# Tuning a nanobody against a cupin domain

The starting design is a 117-residue nanobody, modelled against strands of a cupin 2 conserved barrel domain-containing protein from Caudoviricetes sp.

Target: MDIGNLGFKQEIVDDIIYREFEPTMDEDQLYWHKDAANRLIYVIEGEGWKLQMDNEIPFTLTENCEYFIQKETFHRLHLGKSKLILKIQEF

Starting design: QVQLAESGGGLVQPGGSLRLSCSASGGTSDLRIMGWYRQAPGKQRELVASILLIGLPVTNYADSVKGRFTISRDNVEKRVYLEMNNLKPEDTAVYYCNALGLFKTYWGQGTQVTVSS

Computed backbone of the complex, before any changes:
Amino acid sequence: MDIGNLGFKQEIVDDIIYREFEPTMDEDQLYWHKDAANRLIYVIEGEGWKLQMDNEIPFTLTENCEYFIQKETFHRLHLGKSKLILKIQEF
Amino acid sequence: QVQLAESGGGLVQPGGSLRLSCSASGGTSDLRIMGWYRQAPGKQRELVASILLIGLPVTNYADSVKGRFTISRDNVEKRVYLEMNNLKPEDTAVYYCNALGLFKTYWGQGTQVTVSS
Repeated sequence: MDIGNLGFKQEIVDDIIYREFEPTMDEDQLYWHKDAANRLIYVIEGEGWKLQMDNEIPFTLTENCEYFIQKETFHRLHLGKSKLILKIQEF
Repeated sequence: QVQLAESGGGLVQPGGSLRLSCSASGGTSDLRIMGWYRQAPGKQRELVASILLIGLPVTNYADSVKGRFTISRDNVEKRVYLEMNNLKPEDTAVYYCNALGLFKTYWGQGTQVTVSS
């Protein structure tokens, strides 16, 4: 799992994406972006992190909850207090 | 342990229609996305269509089947359908049901679809 210029670790297991963010990472690396695929995100672990969708206020990502991000929609994360571990399924 | 069972494959003439069905049984409460892949001889397995099982039924289609194929779901029975219309010889393949759960991915055994005169 490489921590490149994106600031997170990632591993793909059986077509499921696992991403890990450190609370000490540079917040400038949490930029607005969009993805070509729809994403269903499950929060395995994390405290204080927020997700912001285009034209919406940020909302808190809660452990053991799921969130849908529509393809081609700008979004970004806001830095939290702990390690954030996400399970991401694209479709 | 989730098990997927496909049905509805067969031989059909060009321009014809088939409806594939896939049922999921076992611990299905963790399933999130179901769909269909296909593999023709000598080709890589490719996505055909997928559908979100929770919330709104968001769908995704391969460009080659848009407008001809329709995926739908029955969340009560944990079943998905693929209605295939205006079938072409290029649609000939083994069609596999696929399900993405919280922590595991599941595959069916496949059902043959043959489009030929």

In CDR1, Arg32 lies against the target's Leu40 and forms a salt bridge with its Glu66. The binder's Ile33, Leu52, Val58 and Asn60 gather around target Phe91, with Val58 also reaching Phe68 and Ile54 meeting Leu40. CDR3 hydrogen-bonds to target Asp14, Lys87 and Gln89.

Structures and binding effects here are computed estimates, not measurements. Numbering runs sequentially along each chain, not by an antibody scheme. Every swap is in the binder and is judged against the parent sequence, the best design so far.

## 1. Positions 53, 58 and 101

Is binding diminished by p.Leu53Asp, p.Val58Ile and p.Gly101Ala?

Prediction: Yes, diminished. Leu53 has no steady contact, Val58 meets target Phe68 and Phe91, and Gly101's backbone bonds to target Gln89. The design has no reliable pose, and no single swap can be blamed.

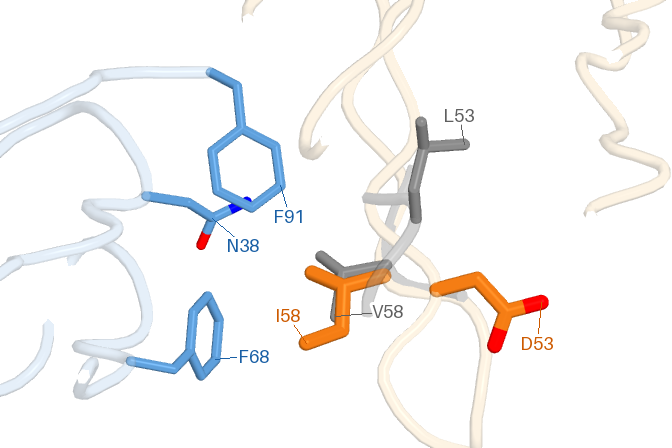
Swaps p.Val58Ile and p.Leu53Asp near target Asn38, Phe68 and Phe91, with old side chains gray, new ones orange and target residues blue. Each close-up shows one of several predicted models, with close polar atoms joined by dashes; the text goes by what most predictions agree on, which may be fewer bonds.

## 2. Positions 102 and 103

Are p.Leu102Lys and p.Phe103Trp together a good or bad idea for binding?

Prediction: Good idea; affinity rises. Lys102 keeps leucine's contact with target Tyr42 and its backbone bond to Lys87, though it stops packing against Lys87. Phe103 reaches only Lys87, whereas Trp103 also covers target Tyr18, Tyr42 and Ile44. The broader ring may help, but neither swap is tested alone. This becomes the parent sequence.

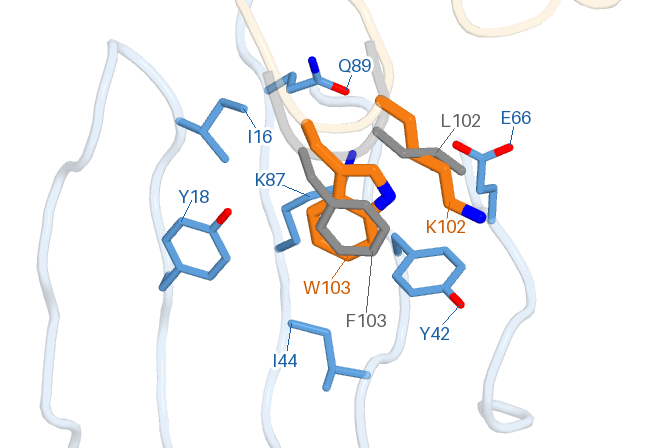
Swaps p.Leu102Lys and p.Phe103Trp with target Tyr18, Tyr42, Ile44 and Lys87.

## 3. Positions 50 and 105

Would a design with p.Ser50Asp and p.Thr105Trp outbind the parent sequence?

Prediction: Probably not; it falls far short, with no dependable placement. Ser50 grazes target Phe91, and Thr105 hydrogen-bonds to the backbone of target Asp14. Either a charge beside the ring or the loss of threonine's hydroxyl could be costly.

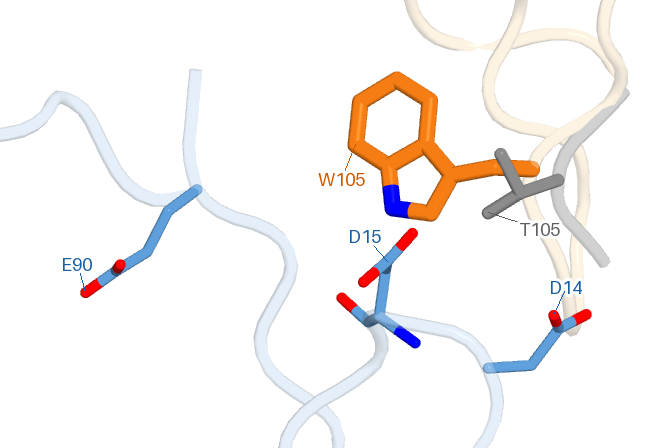
Swap p.Thr105Trp, overlaid on the earlier pose, near target Asp14, Asp15 and Glu90.

## 4. Position 102

True or false: p.Lys102Ser changes binding very little.

Prediction: False; binding deteriorates and the pose becomes uncertain. Serine could still make the backbone bond to target Lys87, but is probably too short to lean on Tyr42 as lysine and leucine do.

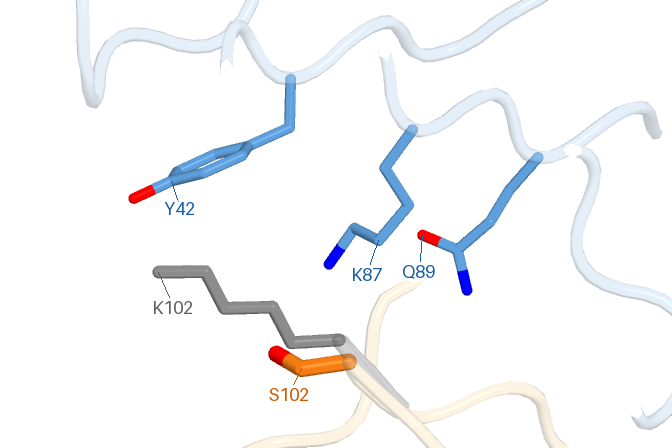
Swap p.Lys102Ser beside target Tyr42, Lys87 and Gln89.

## 5. Position 52

Does p.Leu52Tyr weaken binding?

Prediction: Yes, greatly. Leu52, in CDR2, rests on target Phe91, while the tyrosine design finds no convincing pose. The larger ring may not fit among its present neighbours.

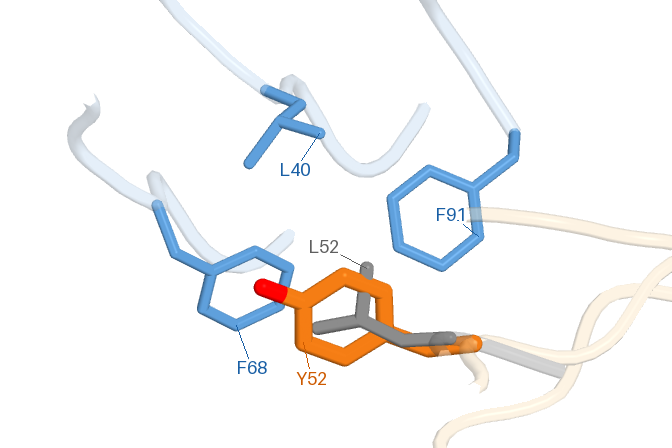
Swap p.Leu52Tyr near target Leu40, Phe68 and Phe91.

## 6. Position 32

How about p.Arg32Tyr: good or bad for binding?

Prediction: Bad; binding drops and the placement is unresolved. Arginine offers a hydrocarbon stem to target Leu40 and a positive tip to Glu66. Tyrosine cannot form that salt bridge, a plausible reason for the decline.

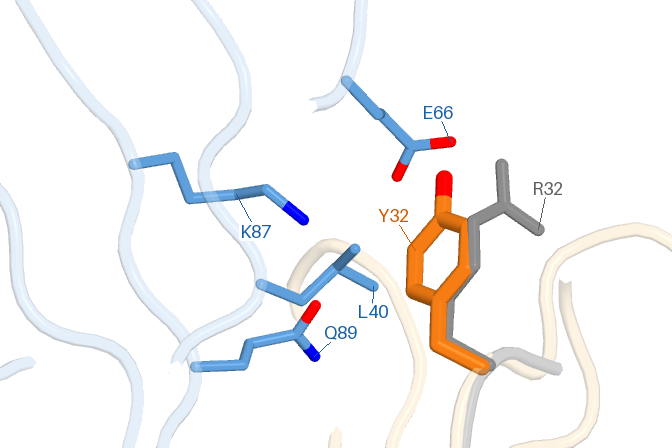
Swap p.Arg32Tyr, overlaid on the earlier pose, near target Leu40 and Glu66.

## 7. Positions 33, 50 and 52

If built, would p.Ile33Val with p.Ser50Val and p.Leu52Tyr beat the parent sequence?

Prediction: Most likely, yes. Val33 and Tyr52 each add target Phe68 to their existing Phe91 contact, and Val50 sits against Phe91, which serine only brushed.

The nanobody also shifts. Ile54 moves from target Leu40 to Phe68, Val58 leaves both phenylalanines, and Asn60 gains a hydrogen bond to target Asn38 and contact with Lys71. Since tyrosine alone scores poorly, one or both valines apparently accommodate it. All three swaps carry forward.

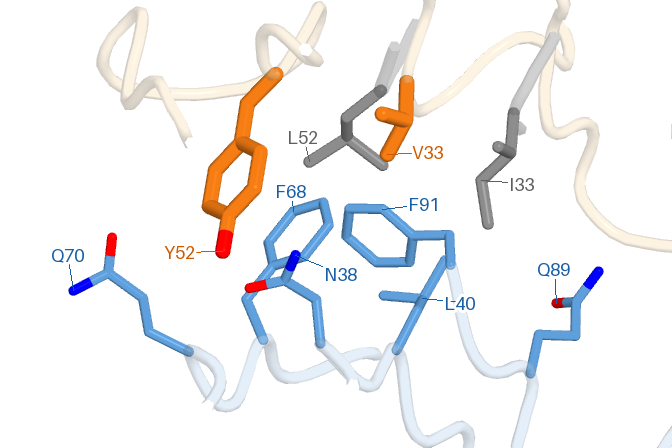
Swaps p.Leu52Tyr and p.Ile33Val with target Leu40, Phe68 and Phe91.

## 8. Positions 102 and 103

True or false: p.Lys102Arg with p.Trp103Pro leaves binding much the same.

Prediction: False; binding deteriorates sharply, with no trustworthy pose. In the parent sequence, Lys102's backbone bonds to target Lys87 and Trp103 lies against that same residue. Proline removes the aromatic ring and may distort the loop, though arginine could contribute too.

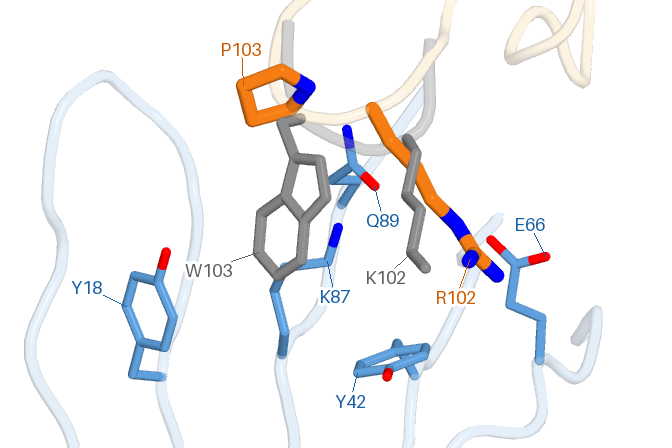
Swaps p.Lys102Arg and p.Trp103Pro, overlaid on the earlier pose, near target Tyr42 and Lys87.

## 9. Position 54

Is binding reduced by p.Ile54Glu?

Prediction: Yes, by a wide margin. Ile54 touches target Phe68, but glutamate finds no lasting partner. Some contacts form elsewhere, yet Val33 loses target Phe68, Leu100 loses Leu40, and Asn60 loses its bond to Asn38. A negative charge seems ill suited to an oily patch near target Glu66.

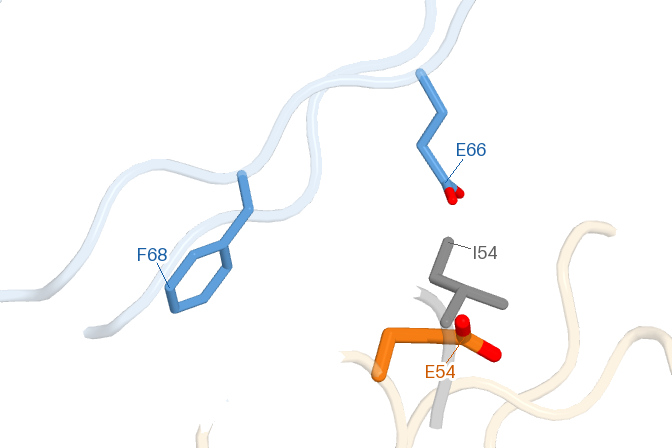
Swap p.Ile54Glu beside target Glu66 and Phe68.

## 10. Positions 33, 52 and 102

Good or bad idea: p.Val33Leu, p.Tyr52Trp and p.Lys102Phe?

Prediction: Bad idea; binding plunges and no clear pose emerges. Val33 and Tyr52 share target Phe68 and Phe91, so enlarging both may crowd them. The effect of replacing Lys102, whose backbone bonds to target Lys87, cannot be separated out.

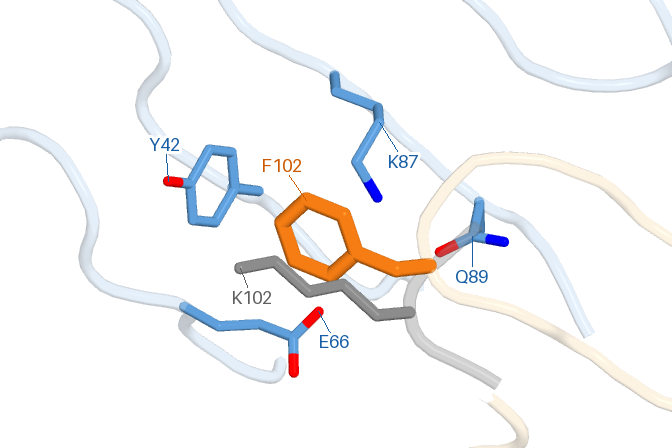
Swap p.Lys102Phe near target Tyr42, Glu66, Lys87 and Gln89.

## 11. Position 103

Would p.Trp103Glu bind better than the parent sequence?

Prediction: Probably not; it trails badly and cannot be placed reliably. Glutamate might seem a natural partner for target Lys87, but tryptophan's broad face against that side chain appears to matter more than an opposite charge.

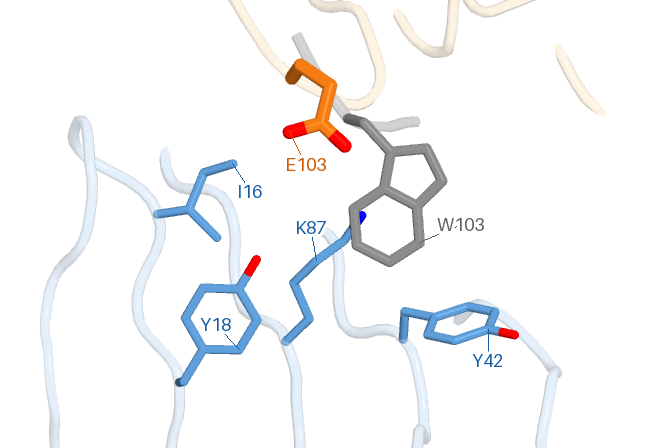
Swap p.Trp103Glu near target Ile16, Tyr18, Tyr42 and Lys87.

## 12. Position 50

True or false: p.Val50Asn makes little difference to binding.

Prediction: True. Asparagine only skims target Phe91, where valine makes firm contact. The pose shifts: Val33 and Ile54 leave target Phe68 and Asn60 leaves Lys71, while Tyr52 gains Leu40, Val58 gains Phe68 and Trp103 gains Tyr42. These exchanges may cancel out. Val50 stays.

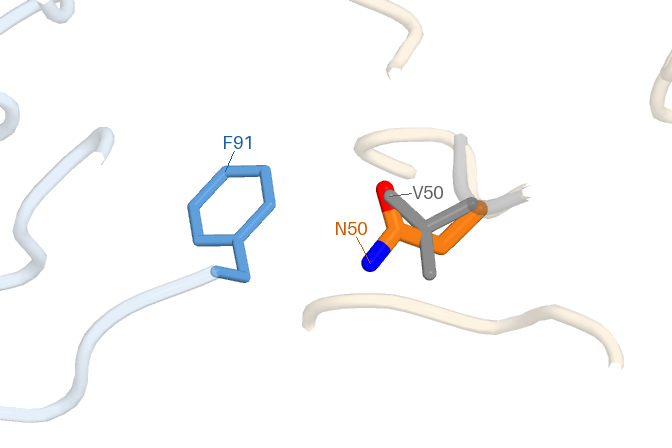
Swap p.Val50Asn beside target Phe91, with the old binder overlaid on the new pose.

## 13. Positions 50, 52 and 100

Does binding suffer with p.Val50Ile, p.Tyr52His and p.Leu100Tyr?

Prediction: Yes, severely, and the pose is indeterminate. All three original residues touch target Phe91, and Leu100 in CDR3 also meets Leu40 and Gln89. Changing size and polarity together may spoil this cluster.

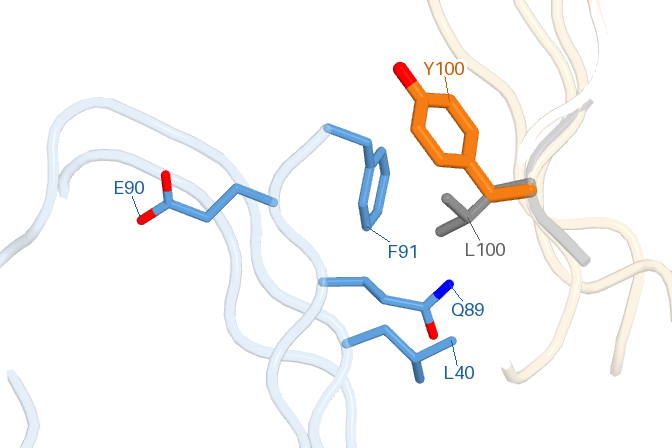
Swap p.Leu100Tyr, overlaid on the earlier pose, near target Leu40, Gln89 and Phe91.

## 14. Positions 54 and 100

Is pairing p.Ile54Thr with p.Leu100Gly good or bad for binding?

Prediction: Bad; binding falls steeply, without a credible pose. Threonine offers target Phe68 less nonpolar surface than isoleucine, and glycine has no side chain for Leu40, Gln89 and Phe91. Either loss could be responsible.

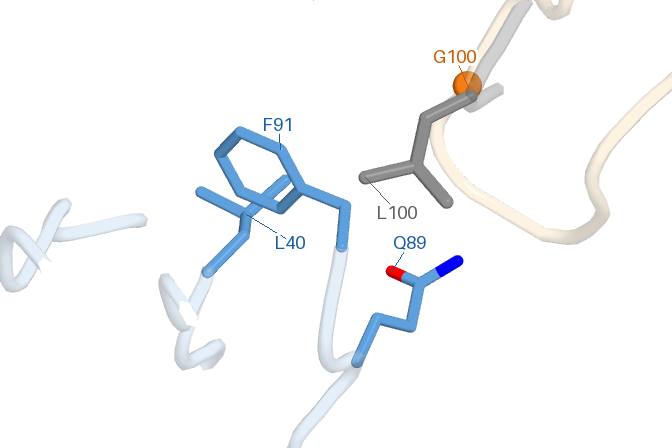
Swap p.Leu100Gly, overlaid on the earlier pose, near target Leu40, Gln89 and Phe91.

## 15. Positions 32, 52 and 102

Would a design carrying p.Arg32Trp, p.Tyr52Trp and p.Lys102Tyr overtake the parent sequence?

Prediction: Probably not; it lands far behind, with no settled placement. The swaps remove the salt bridge to target Glu66, enlarge the ring against Phe68 and Phe91, and add another ring by Lys87. Lost charge and crowding are both possible causes.

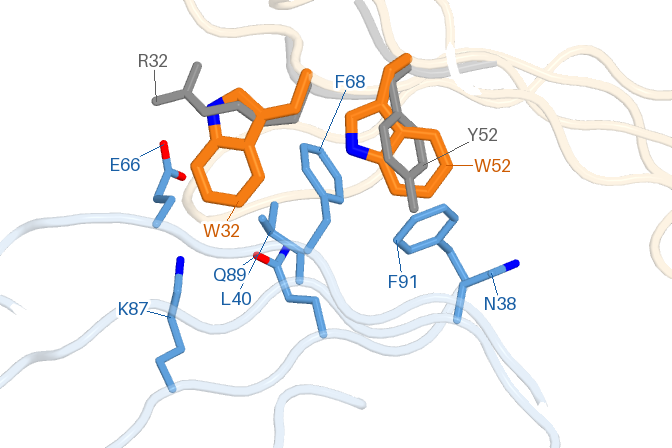
Swaps p.Arg32Trp and p.Tyr52Trp, overlaid on the earlier pose, near target Leu40, Glu66, Phe68 and Phe91.

## 16. Positions 52 and 101

True or false: p.Tyr52Leu with p.Gly101Ala hardly alters binding.

Prediction: False; binding weakens. Leu52 retains target Phe68 and Phe91 and adds Leu40, while Ala101 preserves the backbone bond to Gln89. The cost may lie in the shifted pose: despite gains elsewhere, Val33 and Ile54 lose target Phe68, and Asn60 loses its bond to Asn38.

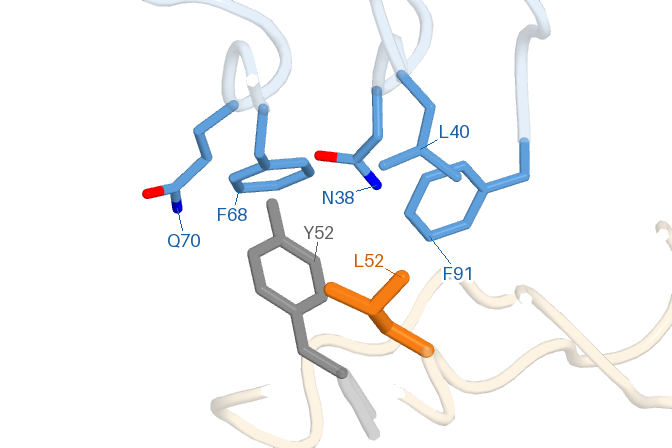
Swap p.Tyr52Leu with target Leu40, Phe68 and Phe91.

## 17. Position 58

Is binding diminished in the p.Val58Asn design?

Prediction: No; it is enhanced. Val58 now rests against target Gln70, on a loop, and asparagine makes only glancing contact there. A polar residue may suit this spot, but the contacts do not explain the gain. Asn58 joins the parent sequence.

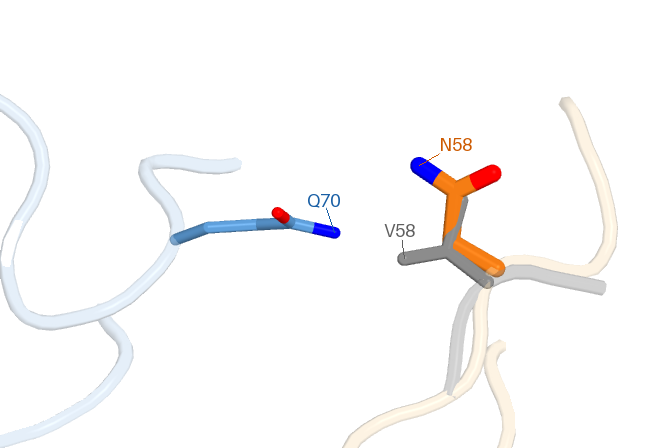
Swap p.Val58Asn beside target Gln70.

## 18. Positions 33 and 100

What about p.Val33Ile with p.Leu100Phe: good idea or bad?

Prediction: Bad idea; binding drops heavily and the pose is in doubt. Val33 meets target Phe68 and Phe91, and Leu100 meets Leu40, Gln89 and Phe91. Both swaps stay hydrophobic but add bulk, suggesting limited room around Phe91.

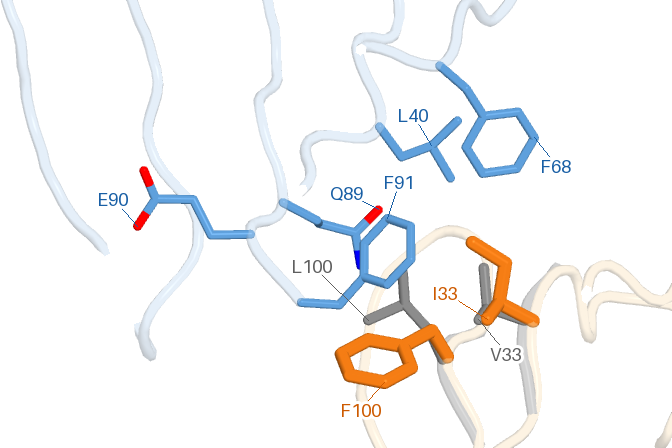
Swaps p.Leu100Phe and p.Val33Ile, overlaid on the earlier pose, near target Leu40, Phe68 and Phe91.

## 19. Positions 52 and 102

Once made, would p.Tyr52Met with p.Lys102Phe outdo the parent sequence?

Prediction: Probably not; it falls short. Phe102 keeps lysine's target Tyr42 contact and backbone bonds to Lys87 and Gln89, and adds packing against Glu66 and Lys87. However, Met52 holds only target Phe68, giving up Phe91. Val33 and Ile54 also lose Phe68, and Leu100 loses Leu40. These losses seem to outweigh the gains here and elsewhere.

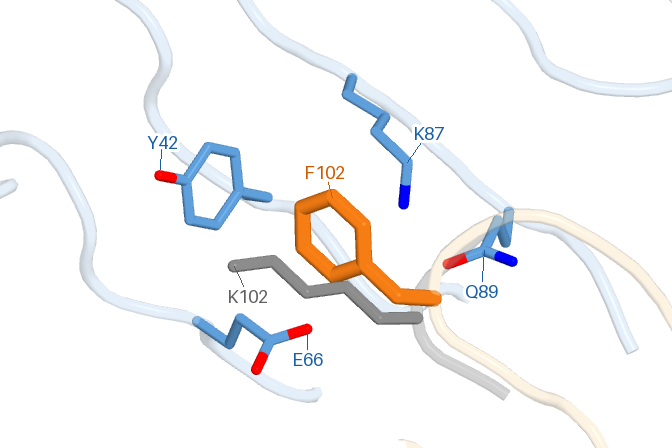
Swap p.Lys102Phe with target Tyr42, Glu66, Lys87 and Gln89.

## What this target wants

Design 17 is the best overall, carrying p.Ile33Val, p.Ser50Val, p.Leu52Tyr, p.Val58Asn, p.Leu102Lys and p.Phe103Trp. It is predicted to bind far better than the start, with moderate confidence in its interface.

Final design: QVQLAESGGGLVQPGGSLRLSCSASGGTSDLRVMGWYRQAPGKQRELVAVIYLIGLPNTNYADSVKGRFTISRDNVEKRVYLEMNNLKPEDTAVYYCNALGKWKTYWGQGTQVTVSS

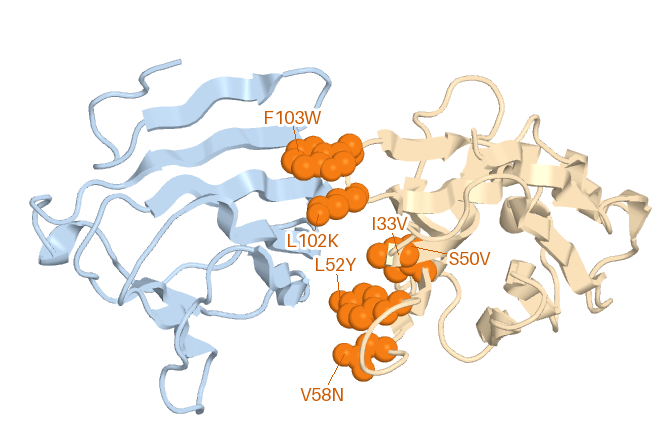
The final complex, with the target pale blue, the binder pale orange and side chains that differ from the start as orange spheres.

The predictions favor a closely fitted hydrophobic cluster over the target's Leu40, Phe68 and Phe91, built from the binder's Val33, Tyr52, Ile54 and Leu100. Tyr52 is favored only with changed neighbours. Position 50 accepts valine or asparagine, and position 58 prefers asparagine to valine in this pose.

Around that cluster, the models keep Arg32 paired with target Glu66 and Asn60 bonded to Asn38. In CDR3, they favor backbone bonds from Gly101 and Lys102 to target Gln89 and Lys87, a side chain at 102 long enough to reach Tyr42, and tryptophan at 103 against Lys87.

They argue against glutamate at 54 or 103, serine at 102 and tyrosine at 32. Extra bulk around target Phe91 and shrinking Leu100 also look risky, although that evidence comes mostly from combined swaps.